# Reshaping a nanobody against a bacterial HTH hxlR-type domain-containing protein

Target, a bacterial HTH hxlR-type domain-containing protein: MTTARRGDLFDPQCPTRQLLDRVGTKWTSMAIKVLADAAPEEVRFGELRRRMPGISQKMLSVTLQSLVRDGLVARRVEPTVPPAVHYRLTDLGHSLDGPLAALRTWAETHMATIEHNNLTYAQD

Starting nanobody, numbered sequentially along its chain: QLQLVESGGGLVQAGGSMRLSCAASRNSDLTLMGWHRQAPGKQRELVAKIFESGTTYADSVKGRFTISRDNTKNTVYLQMNSLKVEDTAVYYCAAQGRNPWDGYWGQGTQVTVSS

Structure prediction before any mutation:
């Protein structure tokens, strides 16, 4: 087995580009934040959806499946009737929260300027 | 079983400072440590957390509170400066081990900020 190669963002075959596509969505950023703020408390699917207004059940399920597959989120089924599904961040998931929070802060800080620029461009 | 023990709470005048400490009762591989608080009638909220070298703060405490962790990684501190009446709450230490289902909470320590 070869060692995991270091990513080269400008190599079209680099898996880093695919990873950025998967983790670069608003739904991933929101899910990571909700889970990070709750840690170490686990979060049920329904509560996660309620904290993410506008997300469909299908989209949340797809988002969480992707995060679980990548090892960023851990999933546990509680054997209740009906079964309850719970989520938490792994260590790897927590390591991603910082970078995503920085991006969210930048976006929130500059959104008024970006909206102004967009409106000015369209008037031309 | 691993226990988190908070200390340092109490009564303080607005504008004052206070330092909370939280120690794990045994050596363990805790990766995330942090502080949450619960004011009367409100839900518990994150105050600050430390994971590896990264720190995160609630907006309401940025610039006033500082989280730190000692070199053993078994003790976490919260330095609280410029305290406001709104900071009055029970403060809970929280930690997570390398297994994401190994989560721990302290019993809480009362912080009361008087005007």
């Amino acid at each position: 087995m070869t060692t995991a190669r270091r990513g080269d963002l400008f190599d079209p075959q680099c898996p880093t580009r695919q990873l950025l596509d998967r983790v670069g969505t608003k739904w991933t950023s929101m899910a990571i934040k909700v889970l990070a703020d709750a840690a170490p408390e686990e979060v049920r699917f329904g509560e996660l959806r309620r904290r993410m207004p506008g997300i469909s059940q299908k989209m949340l399920s797809v988002t969480l499946q992707s995060l679980v597959r990548d090892g960023l989120v851990a999933r546990r089924v509680e054997p209740t009737v009906p079964p309850a599904v719970h989520y938490r961040l792994t260590d790897l998931g927590h390591s991603l929260d910082g970078p995503l929070a920085a991006l969210r802060t930048w976006a929130e800080t500059h959104m008024a300027t970006i909206e102004h620029n967009n409106l000015t461009y369209a008037q031309d | 079983q691993l226990q988190l023990v908070e200390s340092g709470g109490g009564l303080v005048q607005a504008g004052g400072s206070m330092r909370l400490s939280c120690a794990a009762s045994r050596n363990s591989d805790l990766t995330l440590m942090g502080w949450h608080r619960q004011a009367p009638g409100k839900q518990r909220e994150l105050v600050a957390k430390i994971f590896e070298s990264g720190t995160t703060y609630a907006d309401s405490v940025k610039g006033r509170f500082t989280i730190s962790r000692d070199n053993t990684k078994n003790t976490v501190y919260l330095q609280m400066n410029s305290l406001k009446v709104e900071d009055t709450a029970v403060y809970y230490c929280a930690a997570q081990g390398r297994n994401p289902w190994d989560g721990y909470w302290g019993q809480g320590t009362q912080v009361t900020v008087s005007s």

Every structure and every change in binding described here was computed, not measured.

## CDR1, CDR2 and the edge of CDR3

Round 1 made the substitution L32P in CDR1. Carrying it, the nanobody was probably a far weaker binder than the starting design, which remained the incumbent, the best design so far. L32 had rested against the target's A39 and H94, between a loop and a helix. With proline, no reliable bound arrangement emerged. Proline has less reach than leucine and restricts the backbone, and either property could have been responsible.

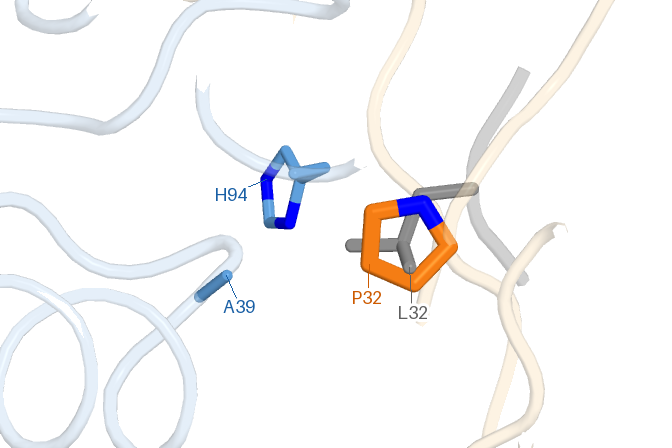
L32P beside target A39 and H94, with the old side chain in gray, the new one in orange and target residues in blue. These views use one predicted model apiece and draw its polar contacts as dashes; the discussion ignores those that don't recur across predictions.

Round 2 tried F51Y in CDR2. Relative to the incumbent, it was likely very detrimental to binding. F51 had lain against D91, H94 and S95 on the target's helix, whereas the variant could not be placed with confidence. Tyrosine adds only a hydroxyl, which suggested that the site had little room for a polar group at the ring's tip.

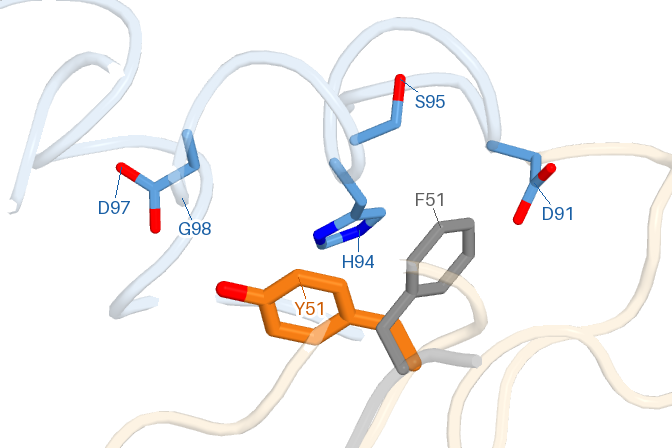
F51Y with target D91, H94, S95, D97 and G98.

Round 3 brought Y104A in CDR3, best thought of as a predicted downgrade to binding. Both side chains only grazed the target's P40, and the differences lay elsewhere. Binder T31 lost its hold on target D91, and binder L46 left target D37. Binder K49 gained a hydrogen bond to target H94, while binder E52 formed a backbone bond to target D91, bringing like charges together. The tyrosine may have helped to position the nanobody indirectly.

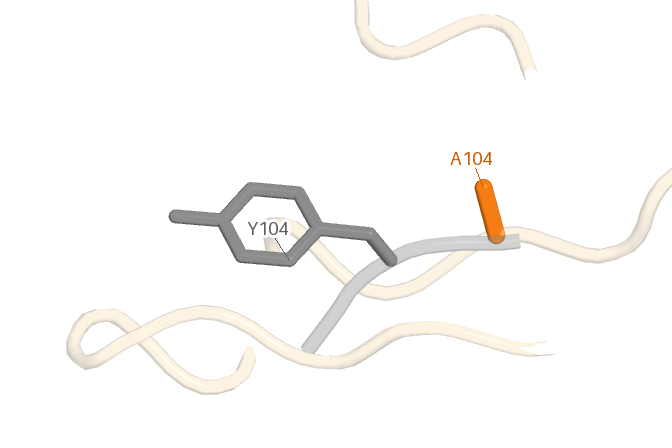
Y104A, with no target residue near enough to be drawn.

Round 4 combined L32W in CDR1 with K49M in CDR2. The pair was flagged as probably far looser than the incumbent. L32 had touched target A39 and H94, and K49 had formed a salt bridge with target D97, but the variant had no dependable binding geometry. Tryptophan may have been too bulky, and methionine cannot form a salt bridge. Their effects could not be separated.

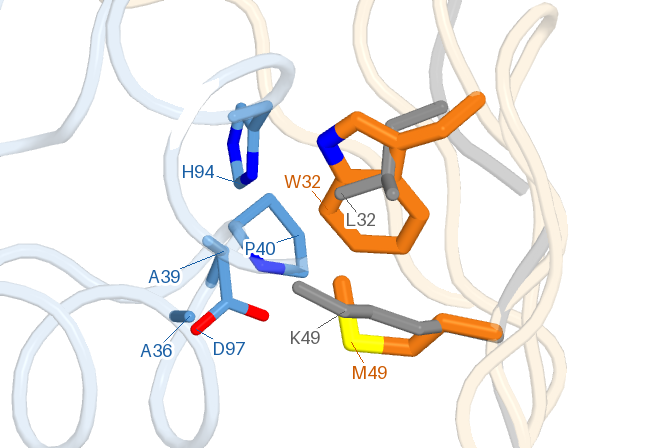
L32W and K49M laid onto the earlier design's pose, near target A36, A39, P40, H94 and D97.

## The CDR3 tip and the contacts around target D91

Round 5 paired W101G with Y104W in CDR3. Compared with the incumbent, the variant's predicted binding was judged better, and both substitutions were carried forward. W101 had covered the target's E42 and its strand residues A74 to R76 and H86 to R88. G101 gave up that packing and made a backbone hydrogen bond to target E42, while W104 still only brushed target P40.

Elsewhere, binder K49 engaged target H94 and the backbone of binder E52 bonded to target D91, while binder T31 and H36 lost their links to target D91 and A39, respectively. Glycine's flexibility may have let the loop settle more comfortably, but neither substitution was tested alone, so the credit belonged to the pair.

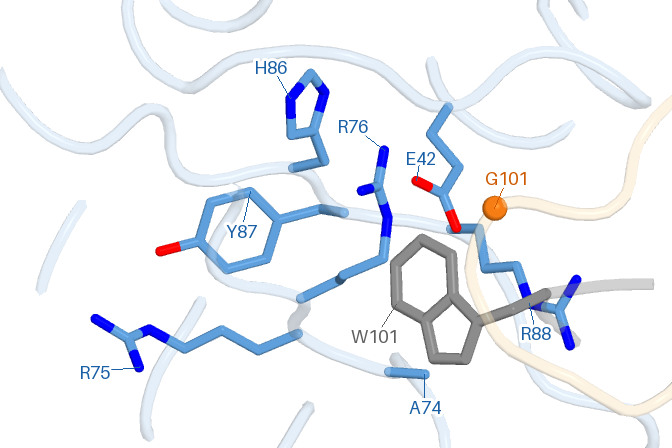
W101G with target E42, A74 to R76 and H86 to R88.

Round 6 reversed a charge in CDR2 with E52K. With this substitution, the nanobody was probably a weaker binder than the new incumbent. E52 had held its negative charge close to the target's D91, so lysine looked like a natural partner for that aspartate. It kept the backbone hydrogen bond and even added packing against the same residue. These contacts did not explain the loss.

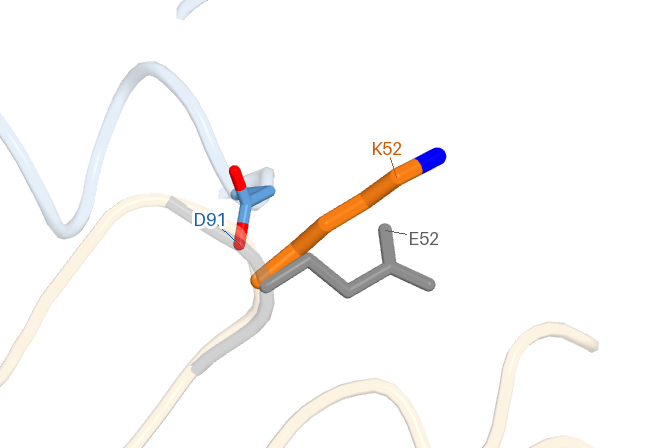
E52K beside target D91.

Round 7 introduced P100Q in CDR3. It was likely neutral for binding relative to the incumbent, and was not kept. P100 had leaned on the target's R76. Glutamine reached further, touching target E42, A74, R76 and R88 and hydrogen bonding to target E42 and the backbone of target A74. Polar groups must shed water to form such bonds, a cost that may have cancelled the benefit.

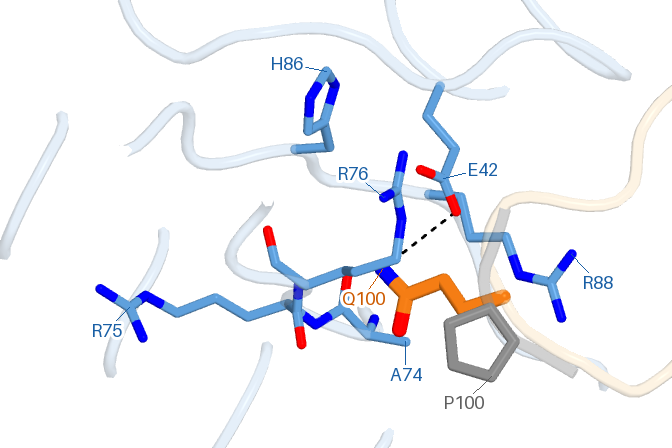
P100Q with target E42, A74, R75, R76, H86 and R88.

Round 8 joined Q96Y to P100Q in CDR3, and the pair amounted to a predicted downgrade. Q96 had hydrogen bonded to both the backbone of target P40 and target H94. Tyrosine packed more widely and kept the histidine bond, but exchanged the bond to target P40 for one to the backbone of target L89. Q100 behaved much as before. Since P100Q alone had appeared neutral, Q96Y was the likelier cause, perhaps because a rigid ring fitted less well between loop and helix.

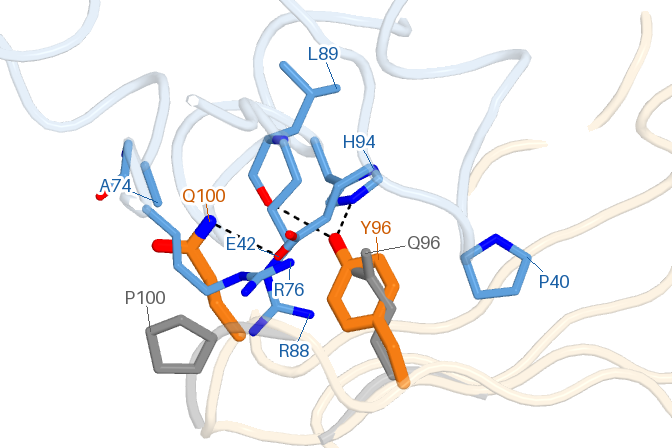
Q96Y and P100Q among target residues including P40, E42, R76, R88, L89 and H94.

Round 9 tested E52R in CDR2, which was flagged as probably looser than the incumbent. Arginine preserved the backbone hydrogen bond to target D91, but the neighbouring binder residue S53 lost its own backbone bond to that aspartate. Both positive replacements had now fared worse than glutamate, so removing an apparent charge repulsion was not enough to improve the prediction.

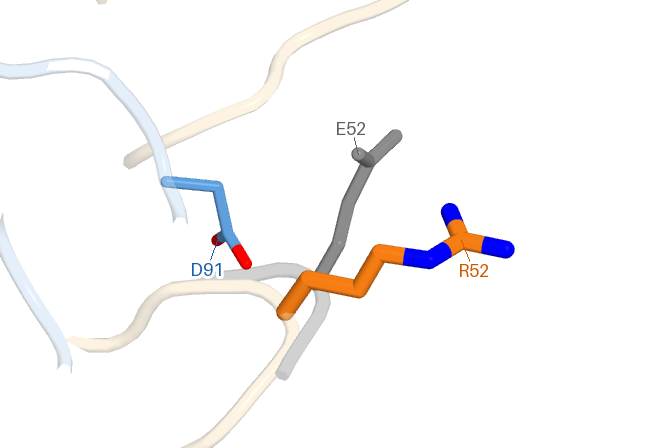
E52R beside target D91.

Round 10 combined Q96I with W104Y in CDR3. Set against the incumbent, this variant's computed binding was judged worse. Isoleucine still touched target P40 but could not supply glutamine's side-chain hydrogen bonds, and binder R98 lost its backbone bond to target R88. The restored tyrosine, like the tryptophan, scarcely reached target P40. The missing bonds offered a plausible reason, although either substitution could have contributed.

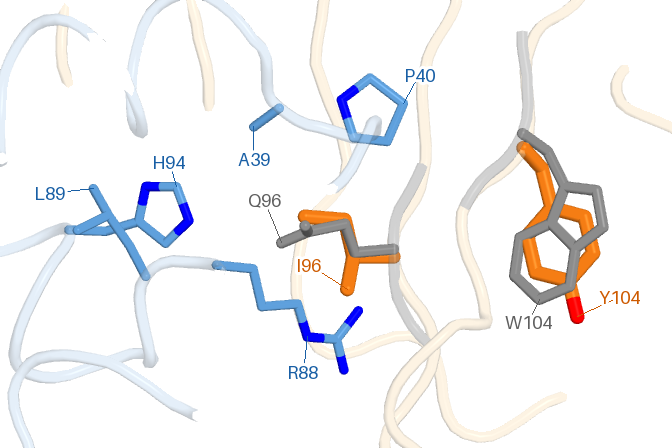
Q96I and W104Y with target A39, P40, R88, L89 and H94.

## The helix face and the strand surface

Round 11 made F51G and E52H together in CDR2. Carrying both, the nanobody was probably a far weaker binder than the incumbent. Glycine removed the ring that had lain on target H94 and S95, leaving only a faint contact with target D91, to which H52 retained the backbone bond. Binder Q96 also shifted its bond from the backbone of target P40 to that of target L89. Losing the ring seemed a likely cause, though it was not isolated from the histidine change.

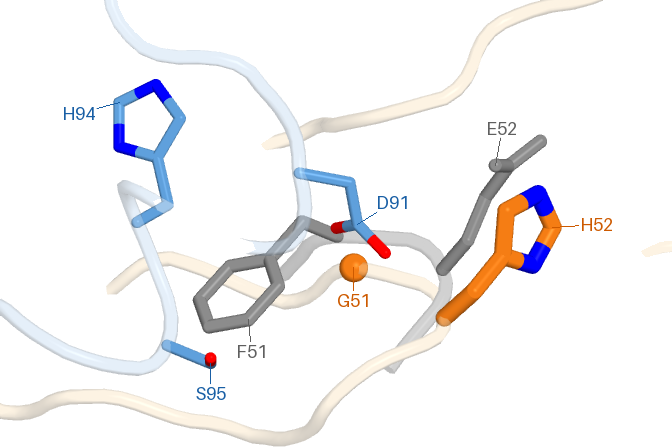
F51G and E52H with target D91, H94 and S95.

Round 12 tried G101N in CDR3, which was likely detrimental to binding relative to the incumbent. Asparagine touched and hydrogen bonded to the target's R76, but glycine's backbone bond to target E42 disappeared. Glycine readily adopts backbone angles that are costly for most residues, so the shape of this loop may have mattered more than an added side-chain contact.

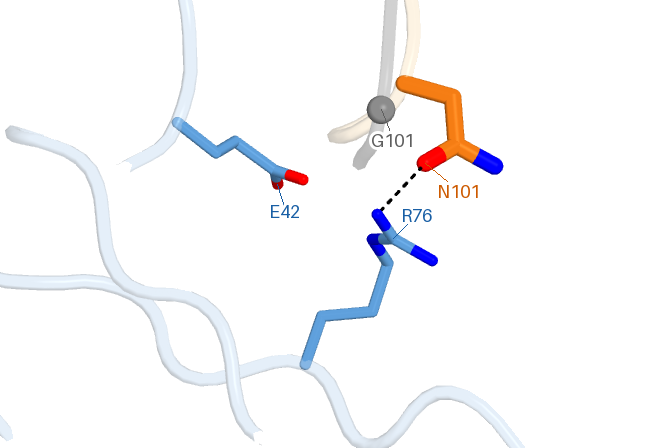
G101N with target E42 and R76.

Round 13 enlarged the CDR2 ring with F51W, best read as a large downgrade in modelled binding. Tryptophan still lay on target H94 and S95, and binder T31 regained contact with target D91. However, binder E52 and S53 both lost their backbone bonds to that aspartate, and binder K49 no longer packed against target H94. The larger ring may have pushed its neighbours out of place. Together with F51Y, this suggested a site closely matched to phenylalanine.

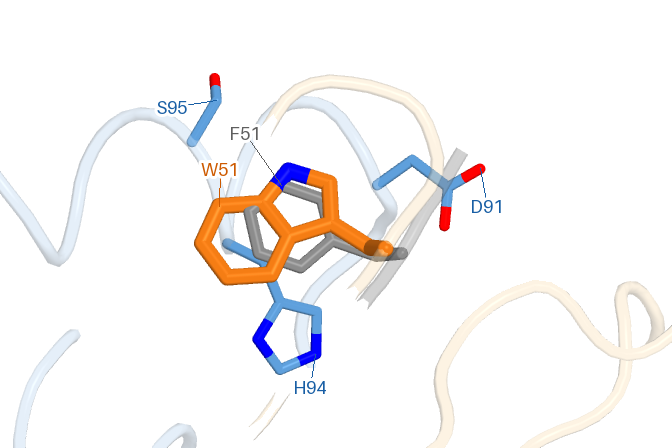
F51W with target D91, H94 and S95.

Round 14 introduced P100W in CDR3. It was flagged as probably tighter than the incumbent and was carried forward. Where proline had touched only target R76, tryptophan spread across target E42, A74 to R76 and H86 to R88. Binder Q96 gained packing against target R88, binder N99 gained a backbone bond to it, and framework residue W105 settled against target E41.

This was the same patch that W101 had covered in the starting design, now reached from the adjacent position with G101 still in place. A broad aromatic ring can lie against long arginine side chains and shield them from water, which may explain why tryptophan helped where glutamine had made no predicted difference.

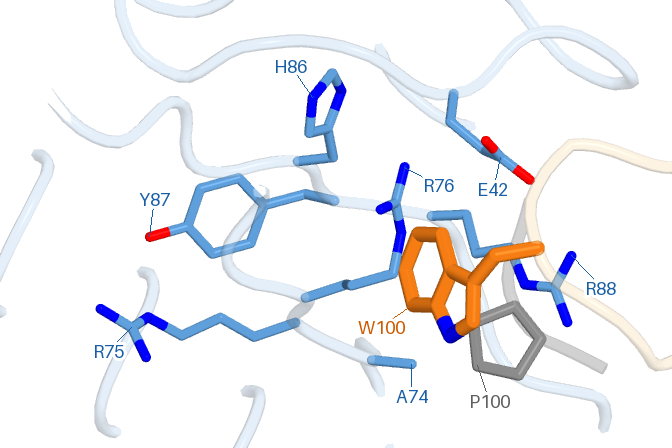
P100W with target E42, A74 to R76 and H86 to R88.

## The flanks of CDR3 and CDR2

Round 15 paired R98Y with W104G in CDR3. Weighed against the new incumbent, the variant's predicted binding was judged worse. Y98 kept the backbone bond to target R88, and position 104 remained at the fringe of target P40. Yet binder N99 lost its bond to target R88, and binder W105 its packing against target E41. As in round 3, removing an aromatic residue at 104 may have unsettled its surroundings, but R98Y could also have been responsible.

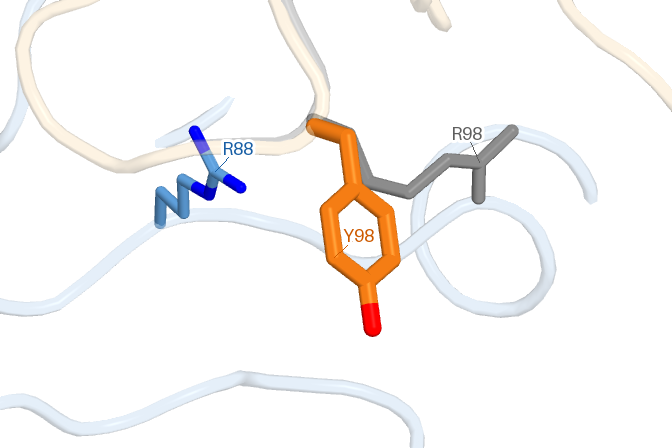
R98Y beside target R88.

Round 16 made S53G in CDR2. Bearing this substitution, the nanobody was predicted to be a weaker binder than the incumbent. Serine had held the target's D91 through both its backbone and its side chain, whereas glycine kept only the backbone bond. A small hydroxyl is a good hydrogen-bond donor for aspartate, and its removal was the simplest explanation.

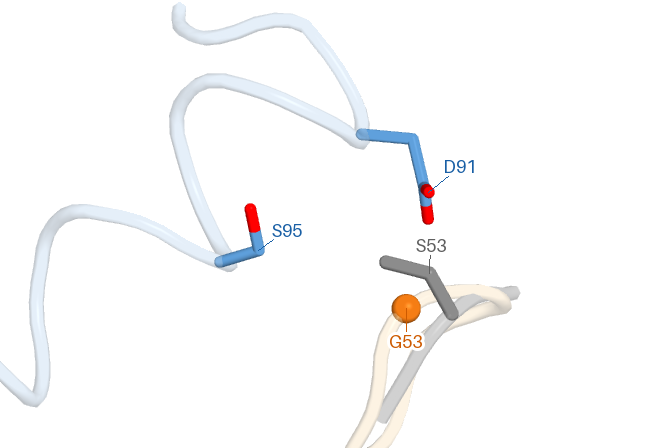
S53G with target D91 and S95.

Round 17 tested G103W in CDR3. Relative to the incumbent, it was likely highly detrimental to binding. Glycine had only skimmed the target's P40, and with tryptophan no trustworthy complex emerged. A sparse contact did not necessarily mean spare room: the ring may have collided with the target's loop or distorted a stretch of CDR3 that relied on glycine.

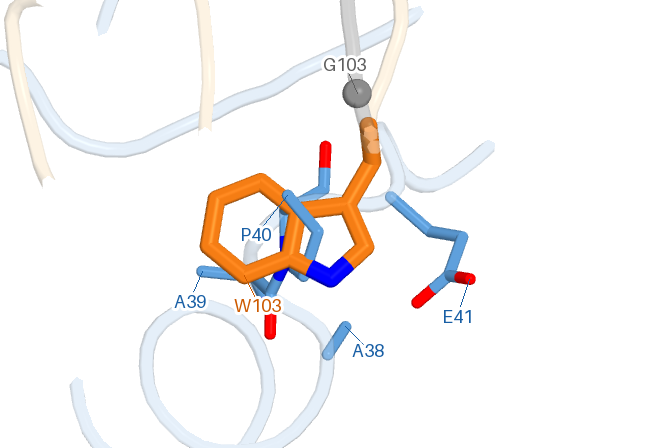
G103W laid onto the earlier design's pose, near target A38, A39, P40 and E41.

Round 18 combined F51L in CDR2 with A95T in CDR3, and the pair ranked as a large predicted downgrade. F51 had rested on target H94 and S95, while A95 had hardly met target P40. The variant's placement was too uncertain to interpret. Leucine lacks a flat ring, and branched threonine may have crowded the base of CDR3. The result agreed with the other changes at F51, without isolating the leucine's role.

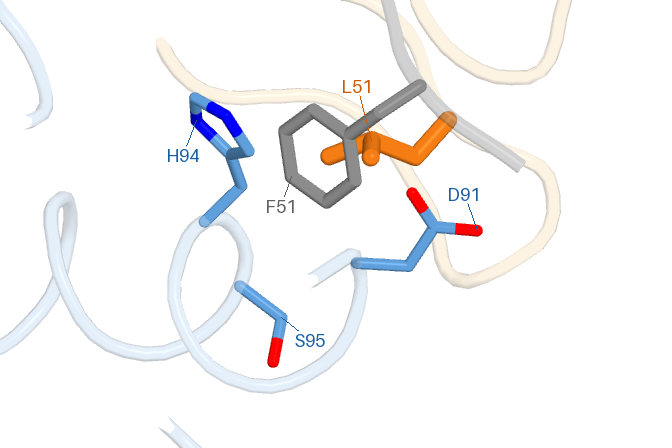
F51L with target D91, H94 and S95.

## The interface as a whole

The best design overall came from round 14 and carried P100W, W101G and Y104W. It was predicted to bind far better than the starting nanobody, with moderate confidence in its modelled interface.

Final nanobody: QLQLVESGGGLVQAGGSMRLSCAASRNSDLTLMGWHRQAPGKQRELVAKIFESGTTYADSVKGRFTISRDNTKNTVYLQMNSLKVEDTAVYYCAAQGRNWGDGWWGQGTQVTVSS

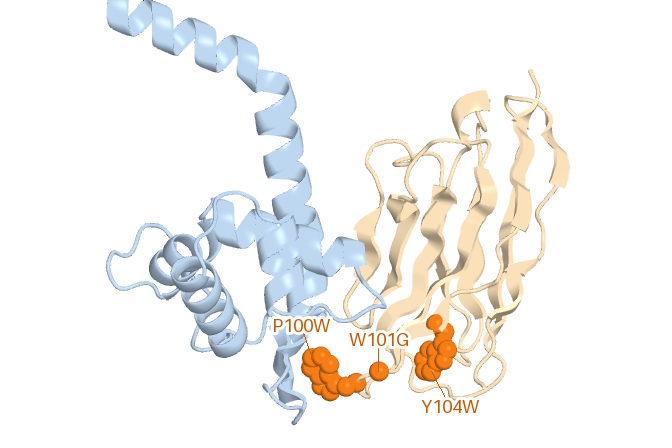
The whole final complex, with the target in pale blue, the binder in pale orange and the side chains that differ from the start as orange spheres.

On the target's strands, the predictions favored a large aromatic side chain across R76 and R88, best supplied by binder W100 with a flexible G101 beside it. Backbone bonds from binder G97, R98 and N99 also held target R88. At the target's P40 loop, they favored designs that kept a hydrogen-bonding Q96, a small G103 and an aromatic residue at binder position 104, with binder A94 and W105 providing packing.

On the target's helix, the predictions favored phenylalanine at binder position 51 against target H94 and S95, and the hydroxyl of binder S53 at target D91. The best design also retained the binder's hydrophobic L32 and the salt bridge from its K49 to target D97, although K49 was never changed alone.

The predictions argued against replacing F51, placing proline at binder position 32, putting a positive charge at 52 or adding bulk at 103. They also gave no reason to pursue extra contacts for their own sake, especially where these displaced an existing hydrogen bond involving the backbone.